The target was a metal-binding transcriptional regulator from Halobacteroidaceae, annotated with a putative Fe-S cluster and an ArsR family DNA-binding domain.

Target sequence, possibly one domain of the protein: MFLKKIEVETIRRCGADKTKIRFRTRPSTDISELLPYLNATYPDSIYYAKKPSLELKKDDAVILLESEAIVLNELSNTTQGIKLIDWVKEEINRVYKNKDQIEPDYTSKENLSVPELYKNLPQLNCSECGEVTCLAFATKFVKGEYELEACSPLFTDDYQGIRERLEDYI

Starting minibinder sequence: SKEELIELQGQLLDITLIYQEGPDDEKERKEFLQELEADLQDESYSPKIKKLIQELYDKIKNREEVSSREVYEKFKEAA

Folding the sequences together gives this model.
Amino acid sequence: MFLKKIEVETIRRCGADKTKIRFRTRPSTDISELLPYLNATYPDSIYYAKKPSLELKKDDAVILLESEAIVLNELSNTTQGIKLIDWVKEEINRVYKNKDQIEPDYTSKENLSVPELYKNLPQLNCSECGEVTCLAFATKFVKGEYELEACSPLFTDDYQGIRERLEDYI
Amino acid sequence: SKEELIELQGQLLDITLIYQEGPDDEKERKEFLQELEADLQDESYSPKIKKLIQELYDKIKNREEVSSREVYEKFKEAA
Repeated sequence: MFLKKIEVETIRRCGADKTKIRFRTRPSTDISELLPYLNATYPDSIYYAKKPSLELKKDDAVILLESEAIVLNELSNTTQGIKLIDWVKEEINRVYKNKDQIEPDYTSKENLSVPELYKNLPQLNCSECGEVTCLAFATKFVKGEYELEACSPLFTDDYQGIRERLEDYI
Repeated sequence: SKEELIELQGQLLDITLIYQEGPDDEKERKEFLQELEADLQDESYSPKIKKLIQELYDKIKNREEVSSREVYEKFKEAA
């Protein structure tokens, strides 16, 4: 069996929506080699080859898979999280077992899209970054013209939950 | 059954999660203790599971810190 266990590191309510729960976990082995195979299996998934990471959706939850972390976001309750940990372990092991039958999909998204980044910014249009609008900042950030720290409001306590989520993707 | 254990684990984690976030309300803390007392009376749970329920009960009763990680992992080992 390829993945023997998934260990829970933290369970917390989301700062942006306290009705939602986040599990942060650690797989017992590096899962990065399977991400292209999972990408081929789940057509709605998003693969980021550079990190590497894969985002997929299951039962309205958002699952972020990395080489040494598995993060379950948007959980409605802890029972859902418990069940999804088991599901992820089973799926990783099933995909590993069937590797020879699966053509891996290396199609990759290089950056967050401008709309996705903008939606997660403070949207204060404060110009602390040097741009007139947060949309202009988001556009140039995706092009690599800014570091995330240039948006100083994002690094205040009011936006900690949003910042942590963005840092998971970048 | 496996489903019953998953539901119990979920209950323990729900209590832990809310308790960790600052249970200022004595009514809520008493409700958690009552739920755990009911679980301790259920003869269908193994001694290992009952030990974990008792540990959580004692920590909440004594206003000690509780770890969601420990509750999850210890339950998984005991089940």

All structures and binding outcomes here came from computational prediction rather than measurement.

The first step changed Ile18 to Asp in the binder's helix 1, where the isoleucine had only grazed target Arg13. Predicted affinity was higher, and this variant became the parent sequence. Asp18 formed a salt bridge with Arg13, while binder Glu21 lost its own bridge to that residue. A carboxylate probably suited this spot beside a positive charge better than a hydrocarbon did.

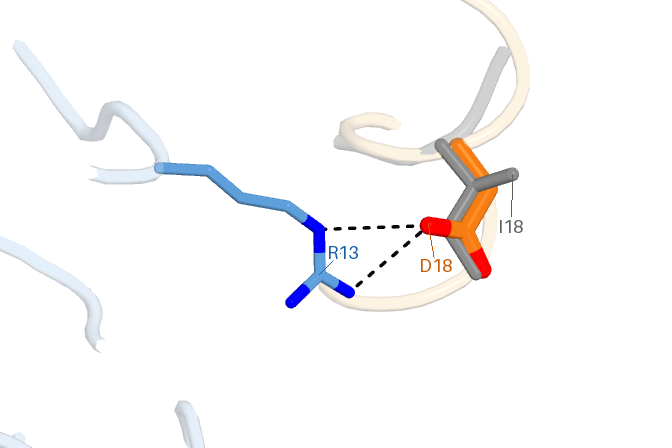
Binder Ile18 to Asp beside target Arg13, with the old side chain in gray, the new one in orange and the target in blue. These views use one predicted model apiece and draw its polar contacts as dashes; the text follows the consensus of the predictions, so the two can differ.

The next step paired Glu7 to Thr with Tyr72 to Met. Binder Glu7 had brushed target Thr79, while Tyr72, in helix 4, had packed against target Val8, Ile82 and Ile85. Predicted affinity was much lower, so the parent sequence stayed. Thr7 still brushed Thr79, but Met72 kept only Val8, and binder Glu73 and Lys76 lost their polar links to the target. Methionine probably could not cover this hydrophobic patch as the broad ring had.

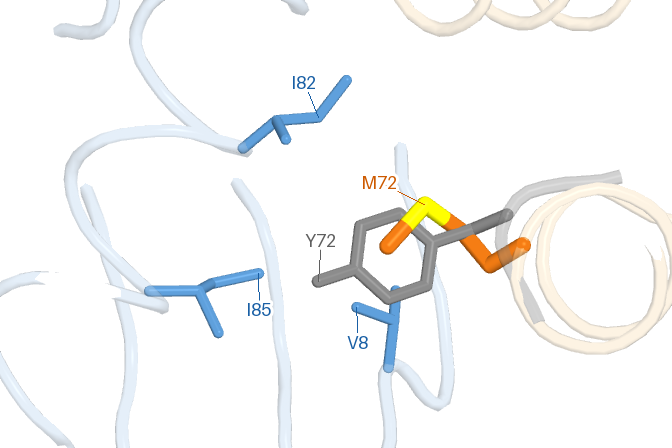
Binder Tyr72 to Met, with target Val8, Ile82 and Ile85.

Gln9 to Arg was then combined with Asp18 to Asn. Binder Gln9 had rested on target Ile82, and Asp18 had held the bridge to target Arg13. The pair gave a much lower predicted affinity and was dropped. Arg9 still lay on Ile82, but neutral Asn18 offered Arg13 only a hydrogen bond, and the salt bridges from binder Glu73 and Lys76 disappeared. Losing the charge at position 18 plausibly contributed, though the two mutations were not separated.

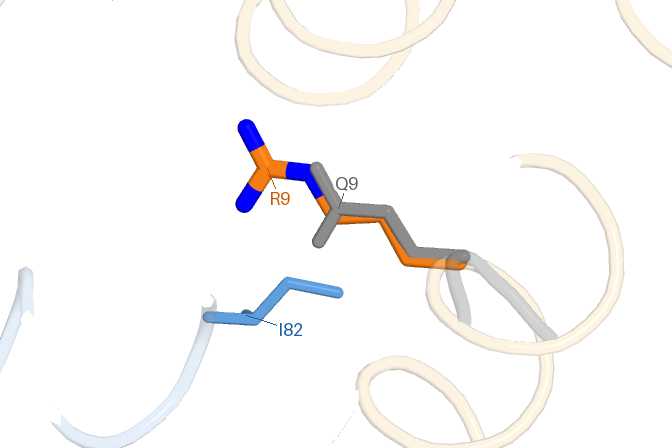
Binder Gln9 to Arg, with target Ile82.

Leu17 to Phe came with Glu73 to Leu. Binder Leu17 had packed on target Ile11, Arg12 and Ile21, while Glu73 had made a salt bridge with target Lys5 and a hydrogen bond to the backbone of Val8. Predicted affinity ended up far below that of the parent sequence. Phe17 kept the leucine's partners and added Arg13, but Leu73 had no lasting contact, and binder Leu13, Asp14 and Tyr72 each lost some packing. Leucine could not replace the glutamate's polar bonds, and the larger ring may also have shifted helix 1.

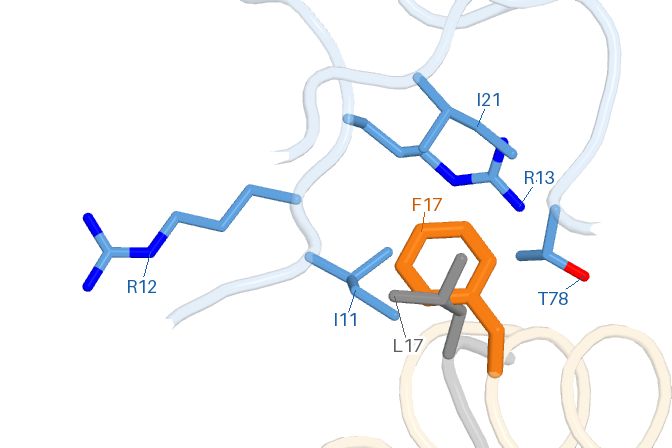
Binder Leu17 to Phe, with target Ile11, Arg12, Arg13, Ile21 and Thr78.

Another step changed Leu13 to Glu and Glu21 to Asp. Binder Leu13 had sat among target Ile11, Thr78 and Ile82, whereas Glu21 had lightly touched target Arg13 and Lys18. The result was a much lower predicted affinity. Glu13 retained only Thr78, while Asp21 gained a salt bridge with target Arg12. Placing a charge between two isoleucines probably cost more than the new bridge returned.

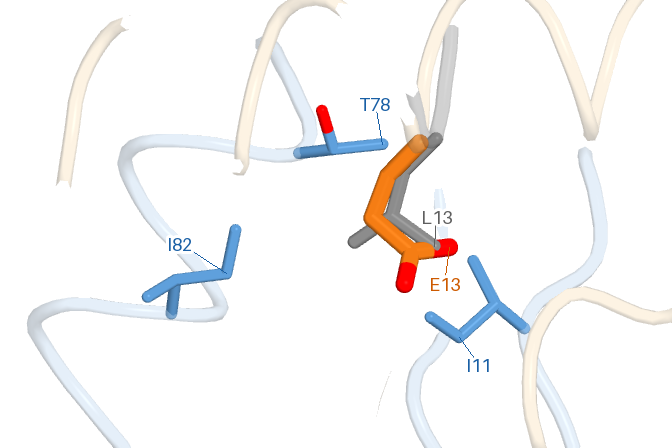
Binder Leu13 to Glu, with target Ile11, Thr78 and Ile82.

Glu7 to Tyr and Gln20 to Asn altered one binder residue that had skimmed target Thr79 and another with no stable contact. Predicted affinity was about the same, and the parent sequence was retained. Tyr7 packed on Thr79, and Asn20 stayed clear of the target. Both positions seemed peripheral enough for the side chain to matter little.

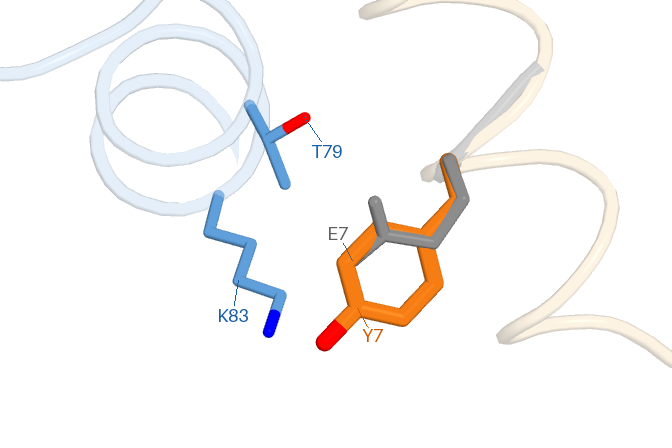
Binder Glu7 to Tyr, with target Thr79 and Lys83.

Ile6 to Arg was tried with Glu21 to Met. Binder Ile6 had leaned on target Lys83, and Glu21 had lain at the fringe of target Arg13 and Lys18. For this pair, predicted affinity was much lower. Arg6 kept the Lys83 contact and added a salt bridge with target Asp86, while Met21 just reached Lys18. The contacts did not explain the loss, although both mutations made the binder more positive near basic target residues.

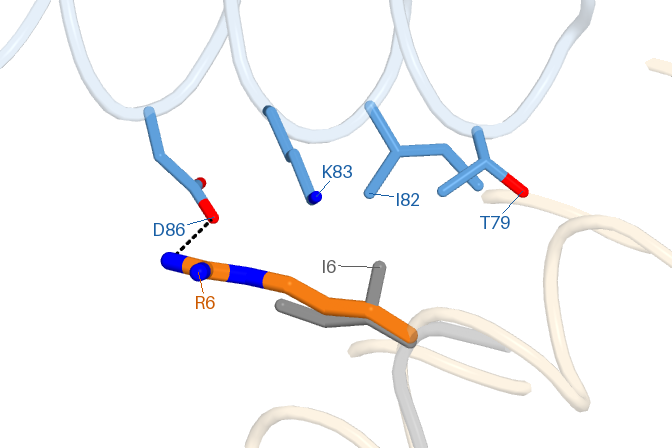
Binder Ile6 to Arg, with target Thr79, Ile82, Lys83 and Asp86.

Leu13 to Val and Glu21 to Lys followed, replacing the binder leucine that spanned target Ile11, Thr78 and Ile82 and the glutamate near target Arg13 and Lys18. Predicted affinity came out lower. Val13 no longer reached Ile82, Lys21 made no persistent contact, and binder Gly10 lost its backbone hydrogen bond to Thr78. Valine was probably too short for the site, and the lysine may have been repelled by its basic neighbors.

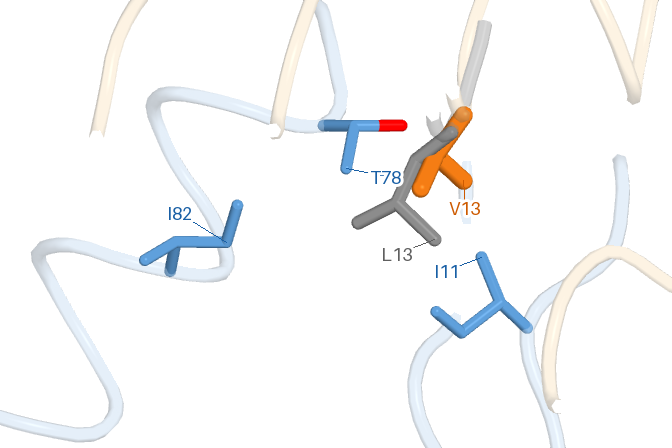
Binder Leu13 to Val, with target Ile11, Thr78 and Ile82.

The following step made Glu7 to Gln, at the binder's glancing contact with target Thr79, and Ser44 to Glu, in a loop that did not engage the target. This left predicted affinity essentially unchanged, and neither mutation was kept. Gln7 grazed Thr79 and Lys83, and Glu44 found no partner. Position 7 apparently did not need its charge.

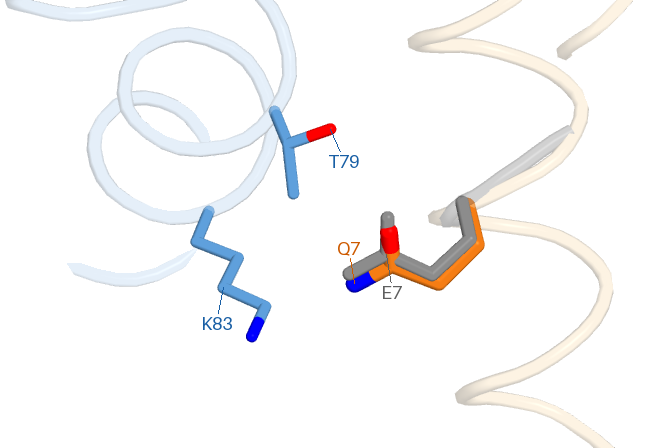
Binder Glu7 to Gln, with target Thr79 and Lys83.

Gly10 to Pro was paired with Lys76 to Arg. The backbone of binder Gly10 had hydrogen bonded to target Thr78, and Lys76, in helix 4, had formed a salt bridge with target Asp86. Much lower predicted affinity resulted. Both interactions survived and Pro10 added packing on target Thr79 and Ile82, but binder Ile6 came away from Lys83 and Asp14 stopped packing on Thr78. Proline may have strained helix 1 or crowded its close approach to the target.

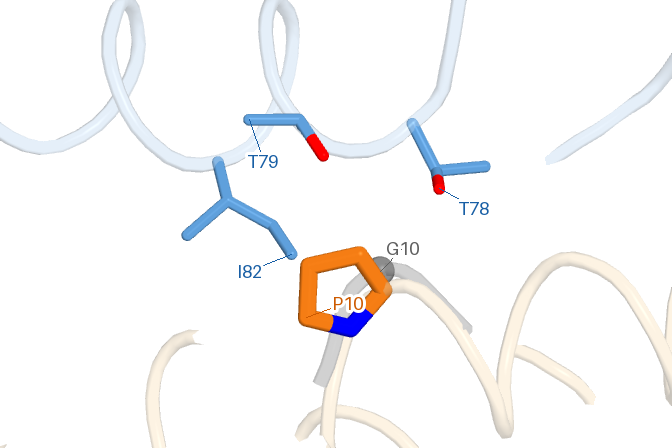
Binder Gly10 to Pro, with target Thr78, Thr79 and Ile82.

Next came Ile6 to Val and Glu73 to Phe. Binder Ile6 had packed on target Lys83, and Glu73 had bonded to target Lys5 and the Val8 backbone. Predicted affinity was far lower than for the parent sequence. Val6 held on to Lys83, but Phe73 settled on nothing, and binder Tyr72 lost target Ile82. As with leucine earlier, a nonpolar residue at position 73 gave up both polar bonds, which was the likelier cause.

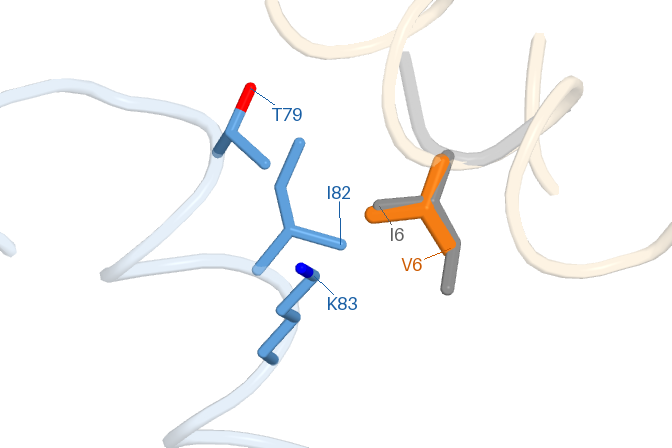
Binder Ile6 to Val, with target Thr79, Ile82 and Lys83.

A single mutation, Lys76 to Phe, replaced the binder's salt bridge partner for target Asp86. Predicted affinity was lower. The ring packed against target Lys5 instead. With nothing else mutated, this suggested that the charge pair was worth more than the nonpolar contact that replaced it.

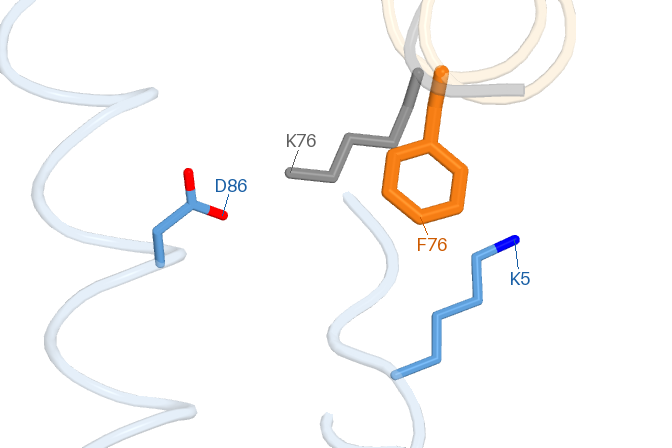
Binder Lys76 to Phe, with target Lys5 and Asp86.

Ser68 to Ile and Arg69 to Tyr changed neighbors in the binder's helix 4 that had rested on target Ile11 and Glu9, respectively. Together they gave a much lower predicted affinity. Ile68 stayed on Ile11, but Tyr69 hardly reached Val8 and Glu9. Binder Tyr72 also lost Ile82, and Glu73 lost both polar bonds. The bulkier pair may have pushed the helix off the target strand, while also removing a positive charge from beside its glutamates.

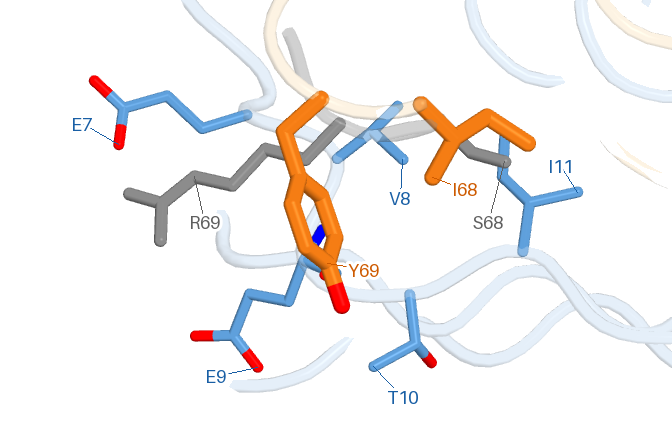
Binder Ser68 to Ile and Arg69 to Tyr, with target Glu7, Val8, Glu9, Thr10 and Ile11.

Gly10 to His went in with Leu17 to Tyr. Binder Gly10 had bonded through its backbone to target Thr78, and Leu17 had nestled against target Ile11, Arg12 and Ile21. Predicted affinity was much lower. The variant could not be placed reliably on the target, so its contacts were unknown. Two added rings on the binding face of helix 1 may simply have left no room to dock.

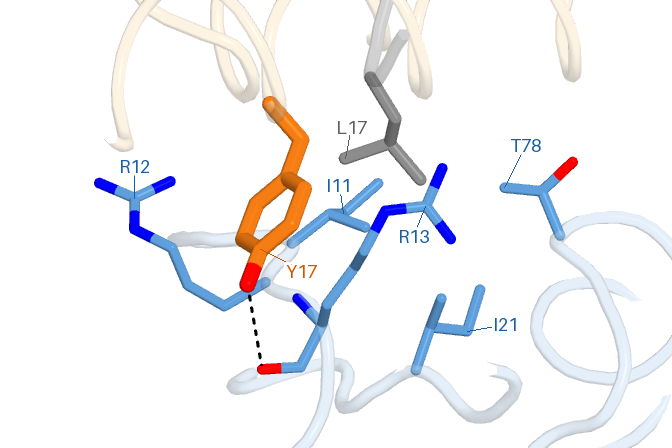
Binder Leu17 to Tyr, with target Ile11, Arg12, Arg13, Ile21 and Thr78.

Asp14 to Glu was combined with Arg69 to Lys. Binder Asp14 had packed on and hydrogen bonded to target Thr78, and Arg69 had lain against target Glu9. Predicted affinity was higher, and both mutations entered the parent sequence. Glu14 still packed on Thr78 but traded the hydrogen bond for a salt bridge with target Arg13, probably through its extra reach. Lys69 ran along target Glu7, Val8 and Glu9 and formed a salt bridge with Glu7. Either new charge pair could have contributed.

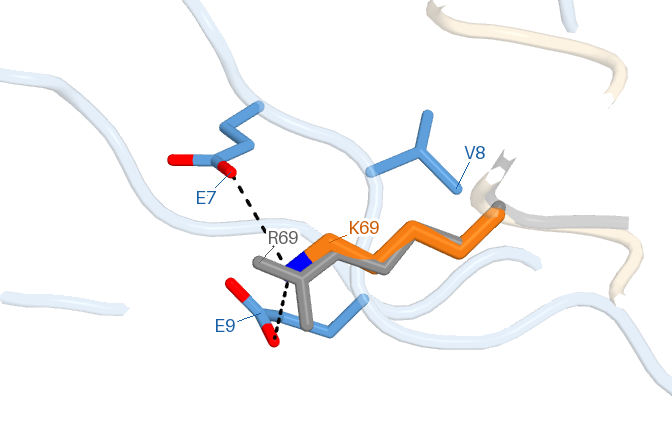
Binder Arg69 to Lys, with target Glu7, Val8 and Glu9.

On that background, Gln9 to Ile and Tyr72 to Ile replaced two binder residues that had shared target Ile82, the tyrosine also covering Val8 and Ile85. This variant had a much lower predicted affinity, and no dependable binding arrangement emerged. Isoleucine, like methionine before it, may have been too small to stand in for the ring, though a branched residue at position 9 could also have interfered.

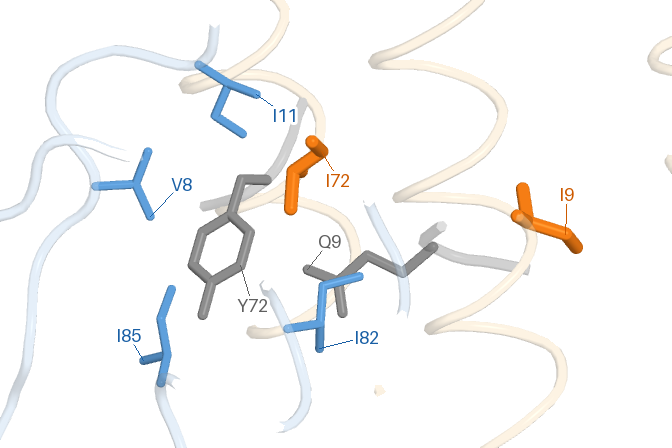
Binder Gln9 to Ile and Tyr72 to Ile, overlaid on the pose of the parent sequence, with target Val8, Ile11, Ile82 and Ile85.

Gln9 to Leu was tried with Lys69 to Arg. Binder Gln9 had packed on target Ile82, and Lys69 had contacted target Glu7, Val8 and Glu9. Predicted affinity hardly moved, so the parent sequence stood. Leu9 kept Ile82, binder Tyr72 lost it, and Arg69 touched only Glu9, without the bridge to Glu7. This hinted that Glu14 had supplied much of the earlier gain, unless Leu9 was offsetting a loss at position 69.

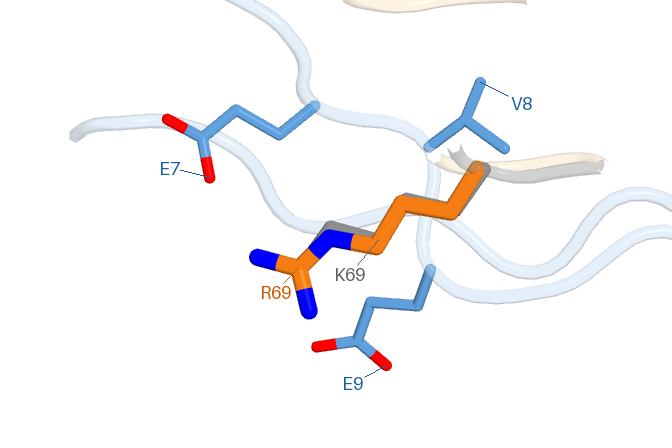
Binder Lys69 to Arg, with target Glu7, Val8 and Glu9.

The best design carried Asp14 to Glu, Ile18 to Asp and Arg69 to Lys. Its predicted affinity was much higher than that of the starting binder, and its interface was modelled with confidence.

Final sequence: SKEELIELQGQLLEITLDYQEGPDDEKERKEFLQELEADLQDESYSPKIKKLIQELYDKIKNREEVSSKEVYEKFKEAA

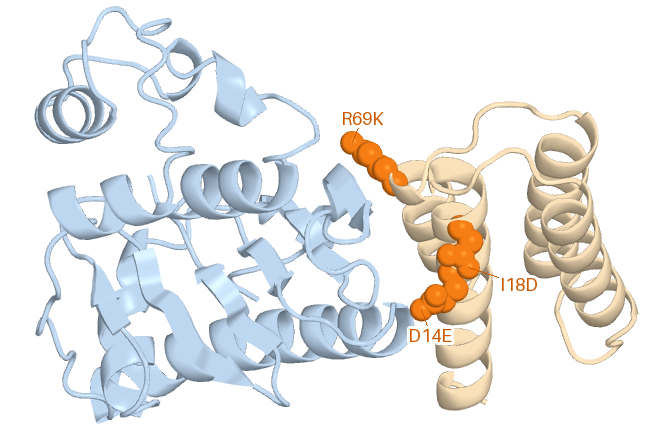
The final complex, with the target in pale blue, the binder in pale orange and the side chains that differ from the start as orange spheres.

Overall, the predictions favored two binder helices covering the target's hydrophobic patch, with matched charges around it. In the center, they favored Leu13 on target Ile11 and Ile82, Leu17 on Ile11 and Ile21, and the Tyr72 ring across Val8, Ile82 and Ile85. Small residues suited the close approaches, with Gly10 at target Thr78 and Ser68 at Ile11, while Ile6 lay against Ile82 and Lys83.

Around that core, the favored pattern placed acids at binder positions 14 and 18 for target Arg13, Glu73 for target Lys5 and the Val8 backbone, Lys76 for target Asp86, and lysine or arginine at 69 beside the strand's glutamates. Binder positions 7, 20 and 44 appeared tolerant, and position 9 accepted leucine alongside Arg69.

The predictions disfavored variants that shortened or charged Leu13, removed the Tyr72 ring, added bulk at 10, 17 or 68, or made 73 or 76 nonpolar. Most of these mutations were tested in pairs, so the evidence for single positions was firmest for the acid at 18 and the positive charge at 76.